Biochemist: The target is a DUF1573 domain-containing protein from Cytophagales: MMLFVVAAFAQQQKDAAVNGPQITFEETEFNFGDIKQGEKVEHIFAFKNTGTAPLVLSNVLTTCGCTASEWPKEPLAPGKTAQIKVTFNSAGKMGVQNKVVTIVSNAVNAQEQVKMVGNIVPNNAAGR

The starting nanobody, numbered sequentially, is: QVQLQESGGGLVQAGGSLRLSCAAAGRTSGILWMGWFRQAPGKEREFVGTMIFSFGAAYYADSVKGRFIISRDNAKNTVYLQMNSLKPEDTAVYYCAALRLEGSGVSAKKYWGQGTQVTVSS

Predicted complex (target, then binder):
Amino acid sequence: MMLFVVAAFAQQQKDAAVNGPQITFEETEFNFGDIKQGEKVEHIFAFKNTGTAPLVLSNVLTTCGCTASEWPKEPLAPGKTAQIKVTFNSAGKMGVQNKVVTIVSNAVNAQEQVKMVGNIVPNNAAGR
Amino acid sequence: QVQLQESGGGLVQAGGSLRLSCAAAGRTSGILWMGWFRQAPGKEREFVGTMIFSFGAAYYADSVKGRFIISRDNAKNTVYLQMNSLKPEDTAVYYCAALRLEGSGVSAKKYWGQGTQVTVSS
Repeated sequence: MMLFVVAAFAQQQKDAAVNGPQITFEETEFNFGDIKQGEKVEHIFAFKNTGTAPLVLSNVLTTCGCTASEWPKEPLAPGKTAQIKVTFNSAGKMGVQNKVVTIVSNAVNAQEQVKMVGNIVPNNAAGR
Repeated sequence: QVQLQESGGGLVQAGGSLRLSCAAAGRTSGILWMGWFRQAPGKEREFVGTMIFSFGAAYYADSVKGRFIISRDNAKNTVYLQMNSLKPEDTAVYYCAALRLEGSGVSAKKYWGQGTQVTVSS
């Protein structure tokens, strides 16, 4: 419990140059591994307002095949946590994927993107 | 590139008002928000407020809420900071900032103005 808090906090120490809203993700890249074409992948990116002012997300921009949902529409107070749910639909895609998700907010720091990475393999119907 | 130019700073007595302007020039299409920060002598730069363009709404630091009002003139790519009931602790260099979508539309870059001095005398 305390070890998780300390580790997460230590990861954030570099971002305190400007006082204001700051967005800090627990992880900035999720590797979904190999999936068969047509499968959907879902991942939750957790973040915290590590700044000193209310954090407001105005949009979450995704590349083709990704959908973002369940992100806070109200200001997030300093020290509070929230989540963004990202769904990737692999239909019509093949091979290595690098899907960027851009978080548009009033944050002062550079952590504005998370990524979904992985590989789409053929969907073989044969049980052989 | 976006260039931001602040104006309207100056010396004002405590309790007075001042209006700052920030004009955006260059590649202004794709700006997502414009906002204000300030830096007092010997202190870190701090957030004052943000006008989020898609919402048409402004959000403020607690220290200025109710006293400062951000407004926008879309036709001129300009935002304003109306500062009322000014206090000596509002003395700072005030910076305009903007966040703009870049290239492919899935990344963004922040731009800063040069700053304008506001001095509030007691």

Structural biologist: The structures are modeled, so every effect on binding is a prediction rather than a measurement.

Biochemist: The first candidate puts aspartate in place of the nanobody's Ser29, in CDR1, and glycine in place of Val106, in CDR3. What happens?

Structural biologist: It is predicted to bind far more weakly than the starting design, our reference. Ser29 has no stable contact, whereas Val106 rests against target Thr63 and hydrogen-bonds through its backbone to target Thr102. The candidate has no reliable pose, and either edit could be responsible.

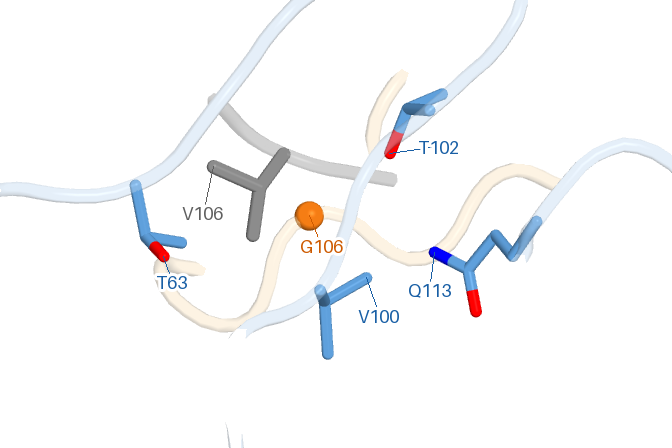
Glycine in place of Val106 near target Thr63 and Thr102, with the old residue gray, the new orange and the target's blue. Here and below, any dashes link polar atoms that lie close in one sampled model; a bond that most other predictions lack is treated as absent in the text.

Biochemist: What about phenylalanine in place of Leu99, in CDR3?

Structural biologist: That is predicted to impair binding severely. Leucine only grazes target Val104 and Ser105, yet the binding arrangement becomes uncertain with phenylalanine. Perhaps the ring lacks room.

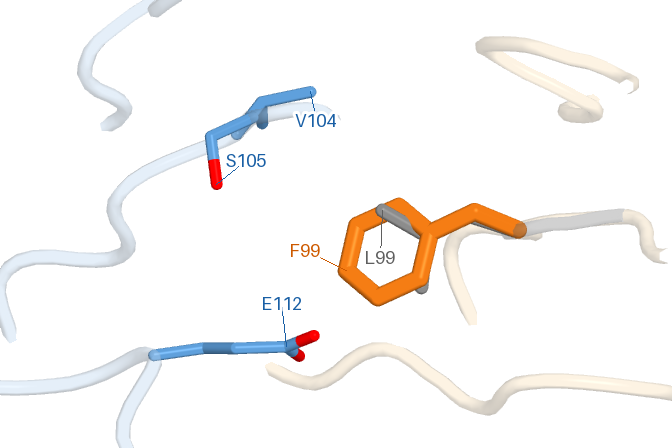
Phenylalanine in place of Leu99, overlaid on the reference pose near target Val104 and Ser105.

Biochemist: And methionine in place of Phe55, in CDR2, with histidine in place of Ala108, in CDR3?

Structural biologist: Predicted binding is weaker. Phe55 lies against target Val56 and Ser58, while methionine keeps only Val56. His108 gains packing and a hydrogen bond with target Glu112, and binder Thr50 now hydrogen-bonds to target Asn106. Losing the flat ring may outweigh those gains, though neither edit is isolated.

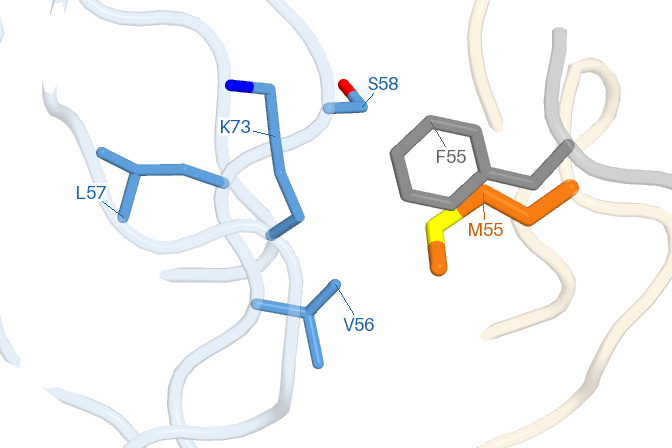
Methionine in place of Phe55, beside target Val56 and Ser58.

Biochemist: What does glycine in place of Val106 do alone?

Structural biologist: It is predicted to be very harmful even without the Ser29 edit, leaving no dependable pose. Glycine removes the side chain that meets target Thr63 and may loosen the backbone that bonds to target Thr102.

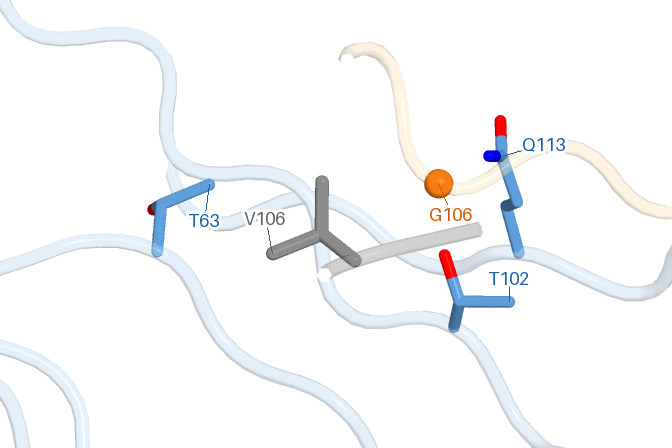
Glycine in place of Val106, near target Thr63, Thr102 and Gln113.

Biochemist: How about histidine in place of Tyr59, in CDR2?

Structural biologist: Predicted binding is much weaker. Tyrosine covers target Val56 and Pro75, and with histidine the nanobody cannot be placed confidently. A smaller, more polar ring probably suits that nonpolar patch poorly.

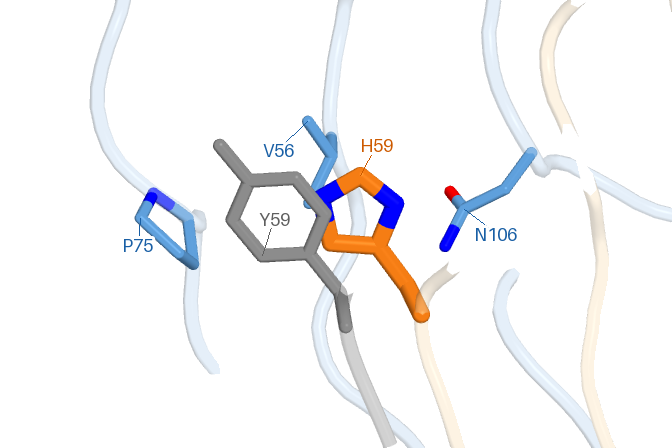
Histidine in place of Tyr59, beside target Val56 and Pro75.

Biochemist: And phenylalanine in place of Leu101, in CDR3?

Structural biologist: It is inferior by the score. Both side chains touch target Leu61, so the contacts don't explain the difference.

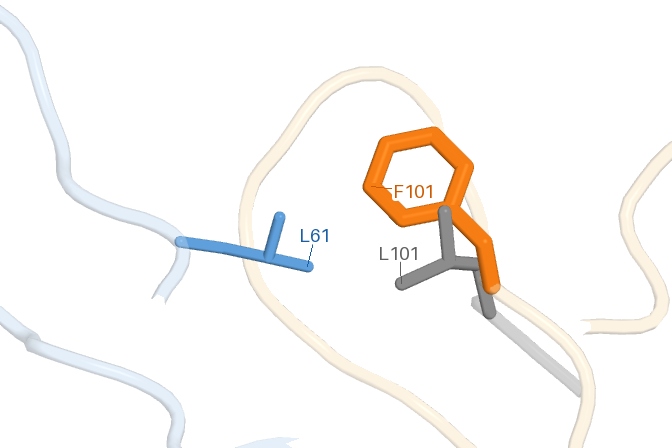
Phenylalanine in place of Leu101, beside target Leu61.

Biochemist: What of glutamine in place of Ser54, in CDR2, with serine in place of Val106?

Structural biologist: The pair is predicted to be harmless, with binding about unchanged, so the reference stays. Ser54 brushes target Ser58, and glutamine also brushes target Asn59. Ser106 keeps the backbone bond to target Thr102 but loses the packing against Thr63.

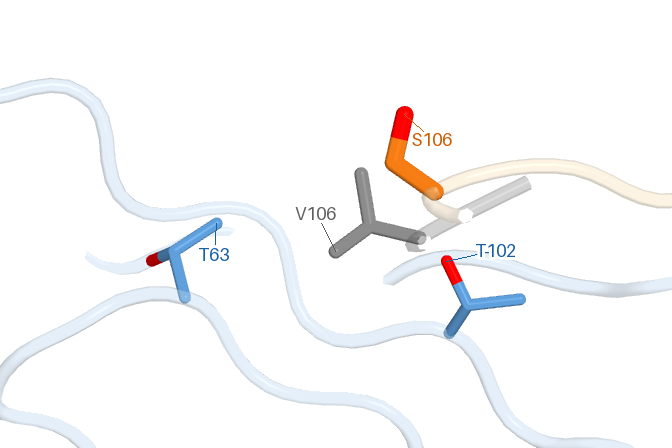
Serine in place of Val106, near target Thr63 and Thr102.

Biochemist: What happens with leucine in place of Ile52, in CDR2?

Structural biologist: It is predicted to impair binding greatly. Isoleucine sits against target Val56 and Ser58, while leucine yields no trustworthy arrangement. Since the two are equal in size, the position of the branch probably matters.

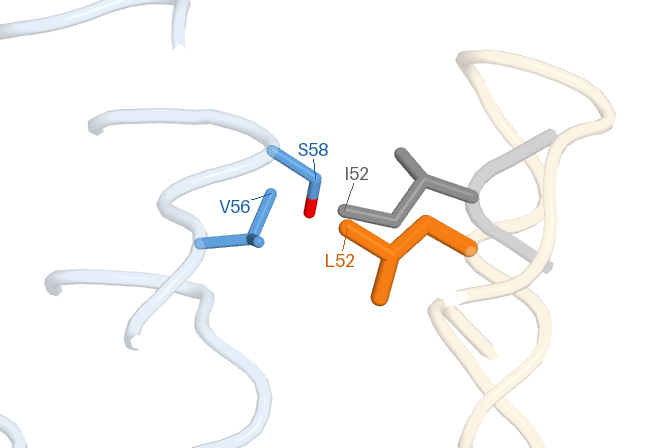
Leucine in place of Ile52, beside target Val56 and Ser58.

Biochemist: And glycine in place of Leu99, with threonine in place of Ala108?

Structural biologist: This candidate is predicted to bind far more weakly, and its placement is uncertain. Neither original residue makes much contact, so the contacts offer little explanation. Leu99 might support the shape of CDR3, but either edit could matter.

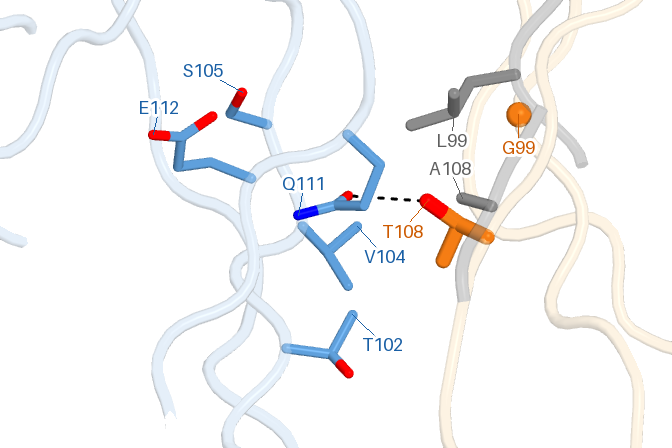
Glycine in place of Leu99 and threonine in place of Ala108, near target Val104, Ser105 and Glu112.

Biochemist: How does serine in place of Val106 fare alone?

Structural biologist: It is predicted to be harmful. Its backbone bonds to target Gln113 as well as Thr102, but the Thr63 packing disappears, and binder Ile52 loses target Val56. Packing seems worth more here than the added bond. Gln54 may have compensated in the earlier pair.

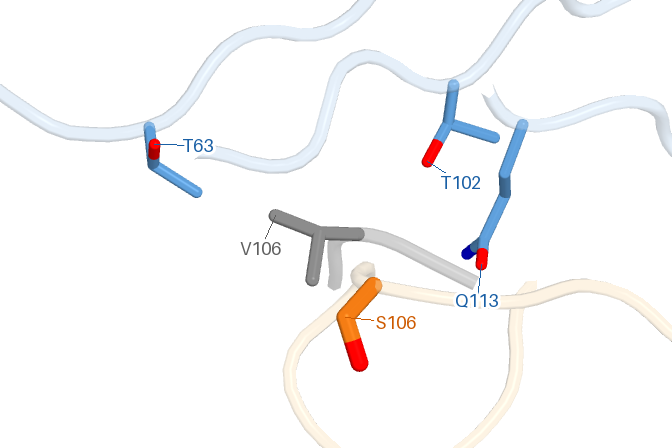
Serine in place of Val106, near target Thr63, Thr102 and Gln113.

Biochemist: What about asparagine in place of Trp33, in CDR1?

Structural biologist: Predicted binding is far weaker, with no convincing pose. Tryptophan hydrogen-bonds to the backbone of target Ser105 and lies against Ser105 and Asn106. Asparagine can also donate a bond, but probably lacks the reach and broad surface.

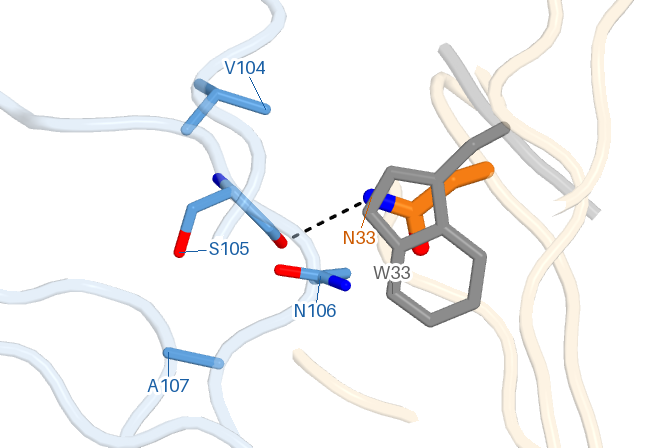
Asparagine in place of Trp33, near target Ser105 and Asn106.

Biochemist: And leucine in place of Tyr59?

Structural biologist: It is far inferior by the score, and its contacts cannot be assigned. Together with the histidine result, this suggests that target Val56 and Pro75 favor a large aromatic ring, and that hydrophobicity alone is insufficient.

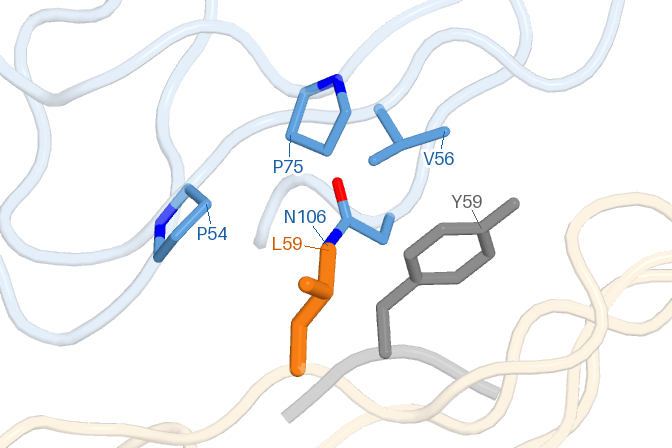
Leucine in place of Tyr59, beside target Val56 and Pro75.

Biochemist: What comes of arginine in place of both Ile52 and Val106?

Structural biologist: The pair is predicted to be very harmful, and no reliable complex emerges. Long, charged side chains plausibly fit badly where compact ones meet target Val56, Ser58 and Thr63, though their separate effects are unknown.

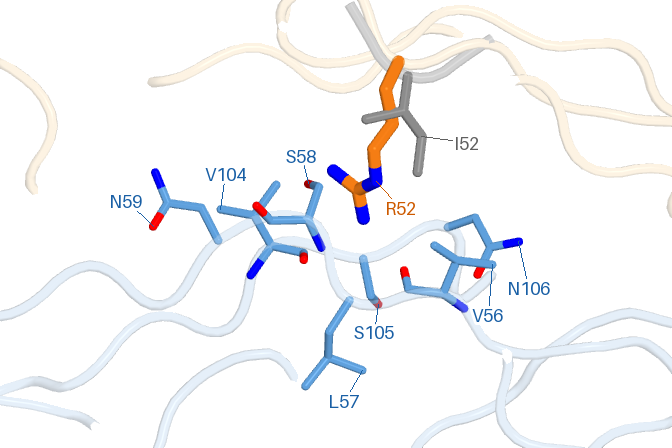
Arginine in place of Ile52, overlaid on the reference pose near target Val56 and Ser58.

Biochemist: And tyrosine in place of Leu32, in CDR1, with phenylalanine in place of Ile52?

Structural biologist: Predicted binding is much weaker, with the pose unresolved. Leu32 normally touches target Val104, and Ile52 meets target Val56 and Ser58. Either new ring might crowd its site.

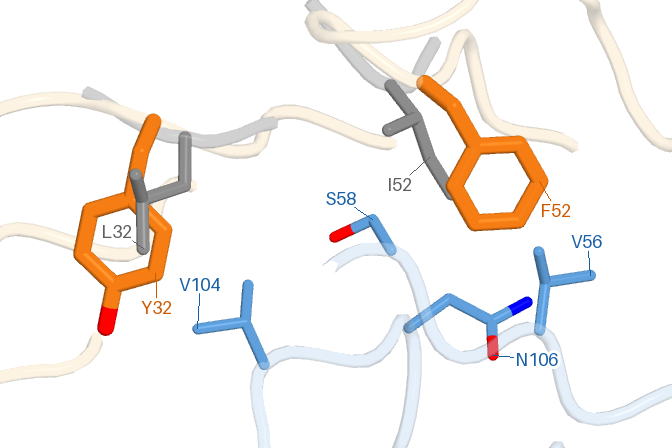
Tyrosine in place of Leu32 and phenylalanine in place of Ile52, overlaid on the reference pose near target Val56, Ser58 and Val104.

Biochemist: How about tryptophan in place of Lys110, in CDR3?

Structural biologist: That is predicted to impair binding sharply. Lysine hydrogen-bonds to the backbone of target Ala107 and Val108, while tryptophan gives no dependable placement. A rigid ring probably cannot mimic an amine on a flexible chain.

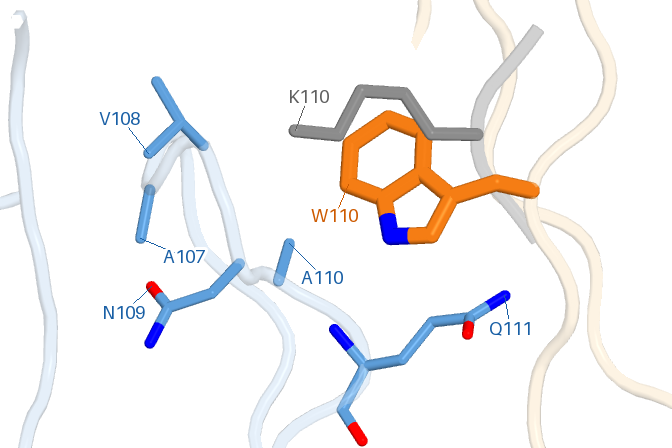
Tryptophan in place of Lys110, near target Ala107 and Val108.

Biochemist: And glycine in place of Thr50, in CDR2, with leucine in place of Ala108?

Structural biologist: The candidate is far inferior by the score, and its pose is uncertain. Glycine removes the side chain touching target Asn106, while leucine adds bulk where alanine has no lasting contact. Either could be the cause.

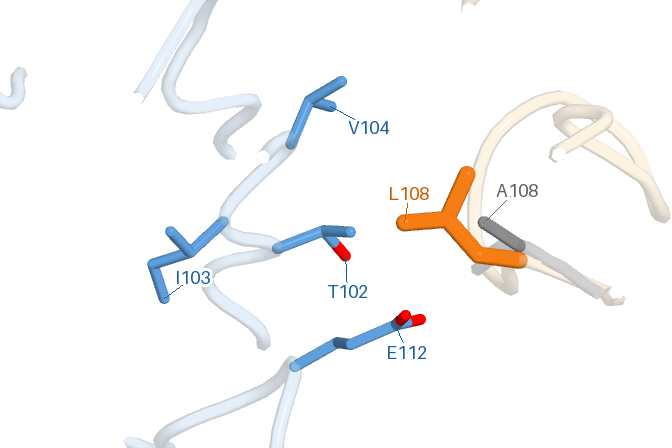
Leucine in place of Ala108, overlaid on the reference pose near target Thr102, Val104 and Glu112.

Biochemist: What about isoleucine in place of Val106?

Structural biologist: It is predicted to improve binding and becomes the reference. It keeps the packing against target Thr63 and the backbone bond to Thr102, and adds one to target Gln113. Serine alone makes those bonds too, so the larger, branched nonpolar side chain probably matters.

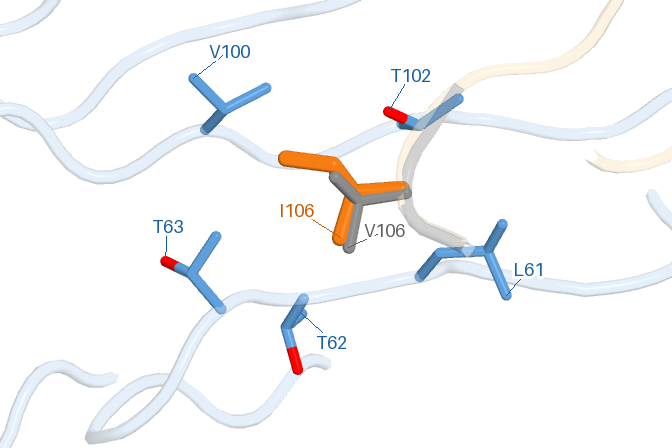
Isoleucine in place of Val106 near target Thr63 and Thr102, with the old binder overlaid on the new pose.

Biochemist: Keeping Ile106, what about tyrosine in place of Phe55, with glutamine in place of Glu102, in CDR3?

Structural biologist: This candidate is predicted to bind more tightly and becomes the reference. Tyrosine retains target Val56 and Ser58, reaches Leu57 and Lys73, and hydrogen-bonds to the Leu57 backbone, presumably through its hydroxyl. Binder Ala108 gains a backbone bond to target Gln111. Neither Glu102 nor Gln102 makes steady contact, which points toward tyrosine, but removing the charge could contribute.

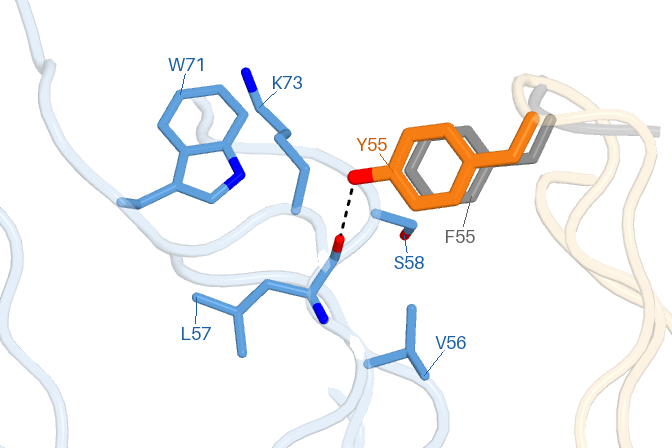
Tyrosine in place of Phe55, among target Val56, Leu57, Ser58 and Lys73.

Biochemist: Which design is best overall?

Structural biologist: That one, carrying Tyr55, Gln102 and Ile106. Its modeled interface is confident, and predicted binding is much stronger than at the start: QVQLQESGGGLVQAGGSLRLSCAAAGRTSGILWMGWFRQAPGKEREFVGTMIFSYGAAYYADSVKGRFIISRDNAKNTVYLQMNSLKPEDTAVYYCAALRLQGSGISAKKYWGQGTQVTVSS

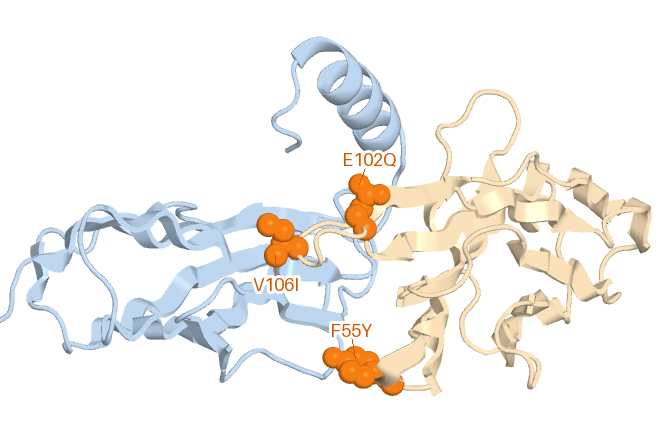
The whole final complex, with the target pale blue, the binder pale orange and side chains that differ from the start as orange spheres.

Biochemist: So what does this target want from a binder?

Structural biologist: The predictions favor large aromatics at binder positions 33, 55 and 59: tryptophan bonding to the backbone of target Ser105, tyrosine reaching target Leu57, and tyrosine covering target Val56 and Pro75. They favor isoleucine at 52, against target Ser58, and at 106, beside target Thr102, plus lysine at 110 to bond with the backbone of target Val108.

The best design also keeps its Leu32, Thr50, Leu99 and Leu101. Its framework residues Phe37, Glu44, Arg45 and Phe47 meet the target's Ala17 to Pro21 stretch, though no edit tests them.

The predictions disfavor shrinking binder residues 33, 59 or 106, putting aromatic rings at 99, 101 or 110, and moving the branch at 52. Added hydrogen bonds appear helpful when the existing packing is preserved.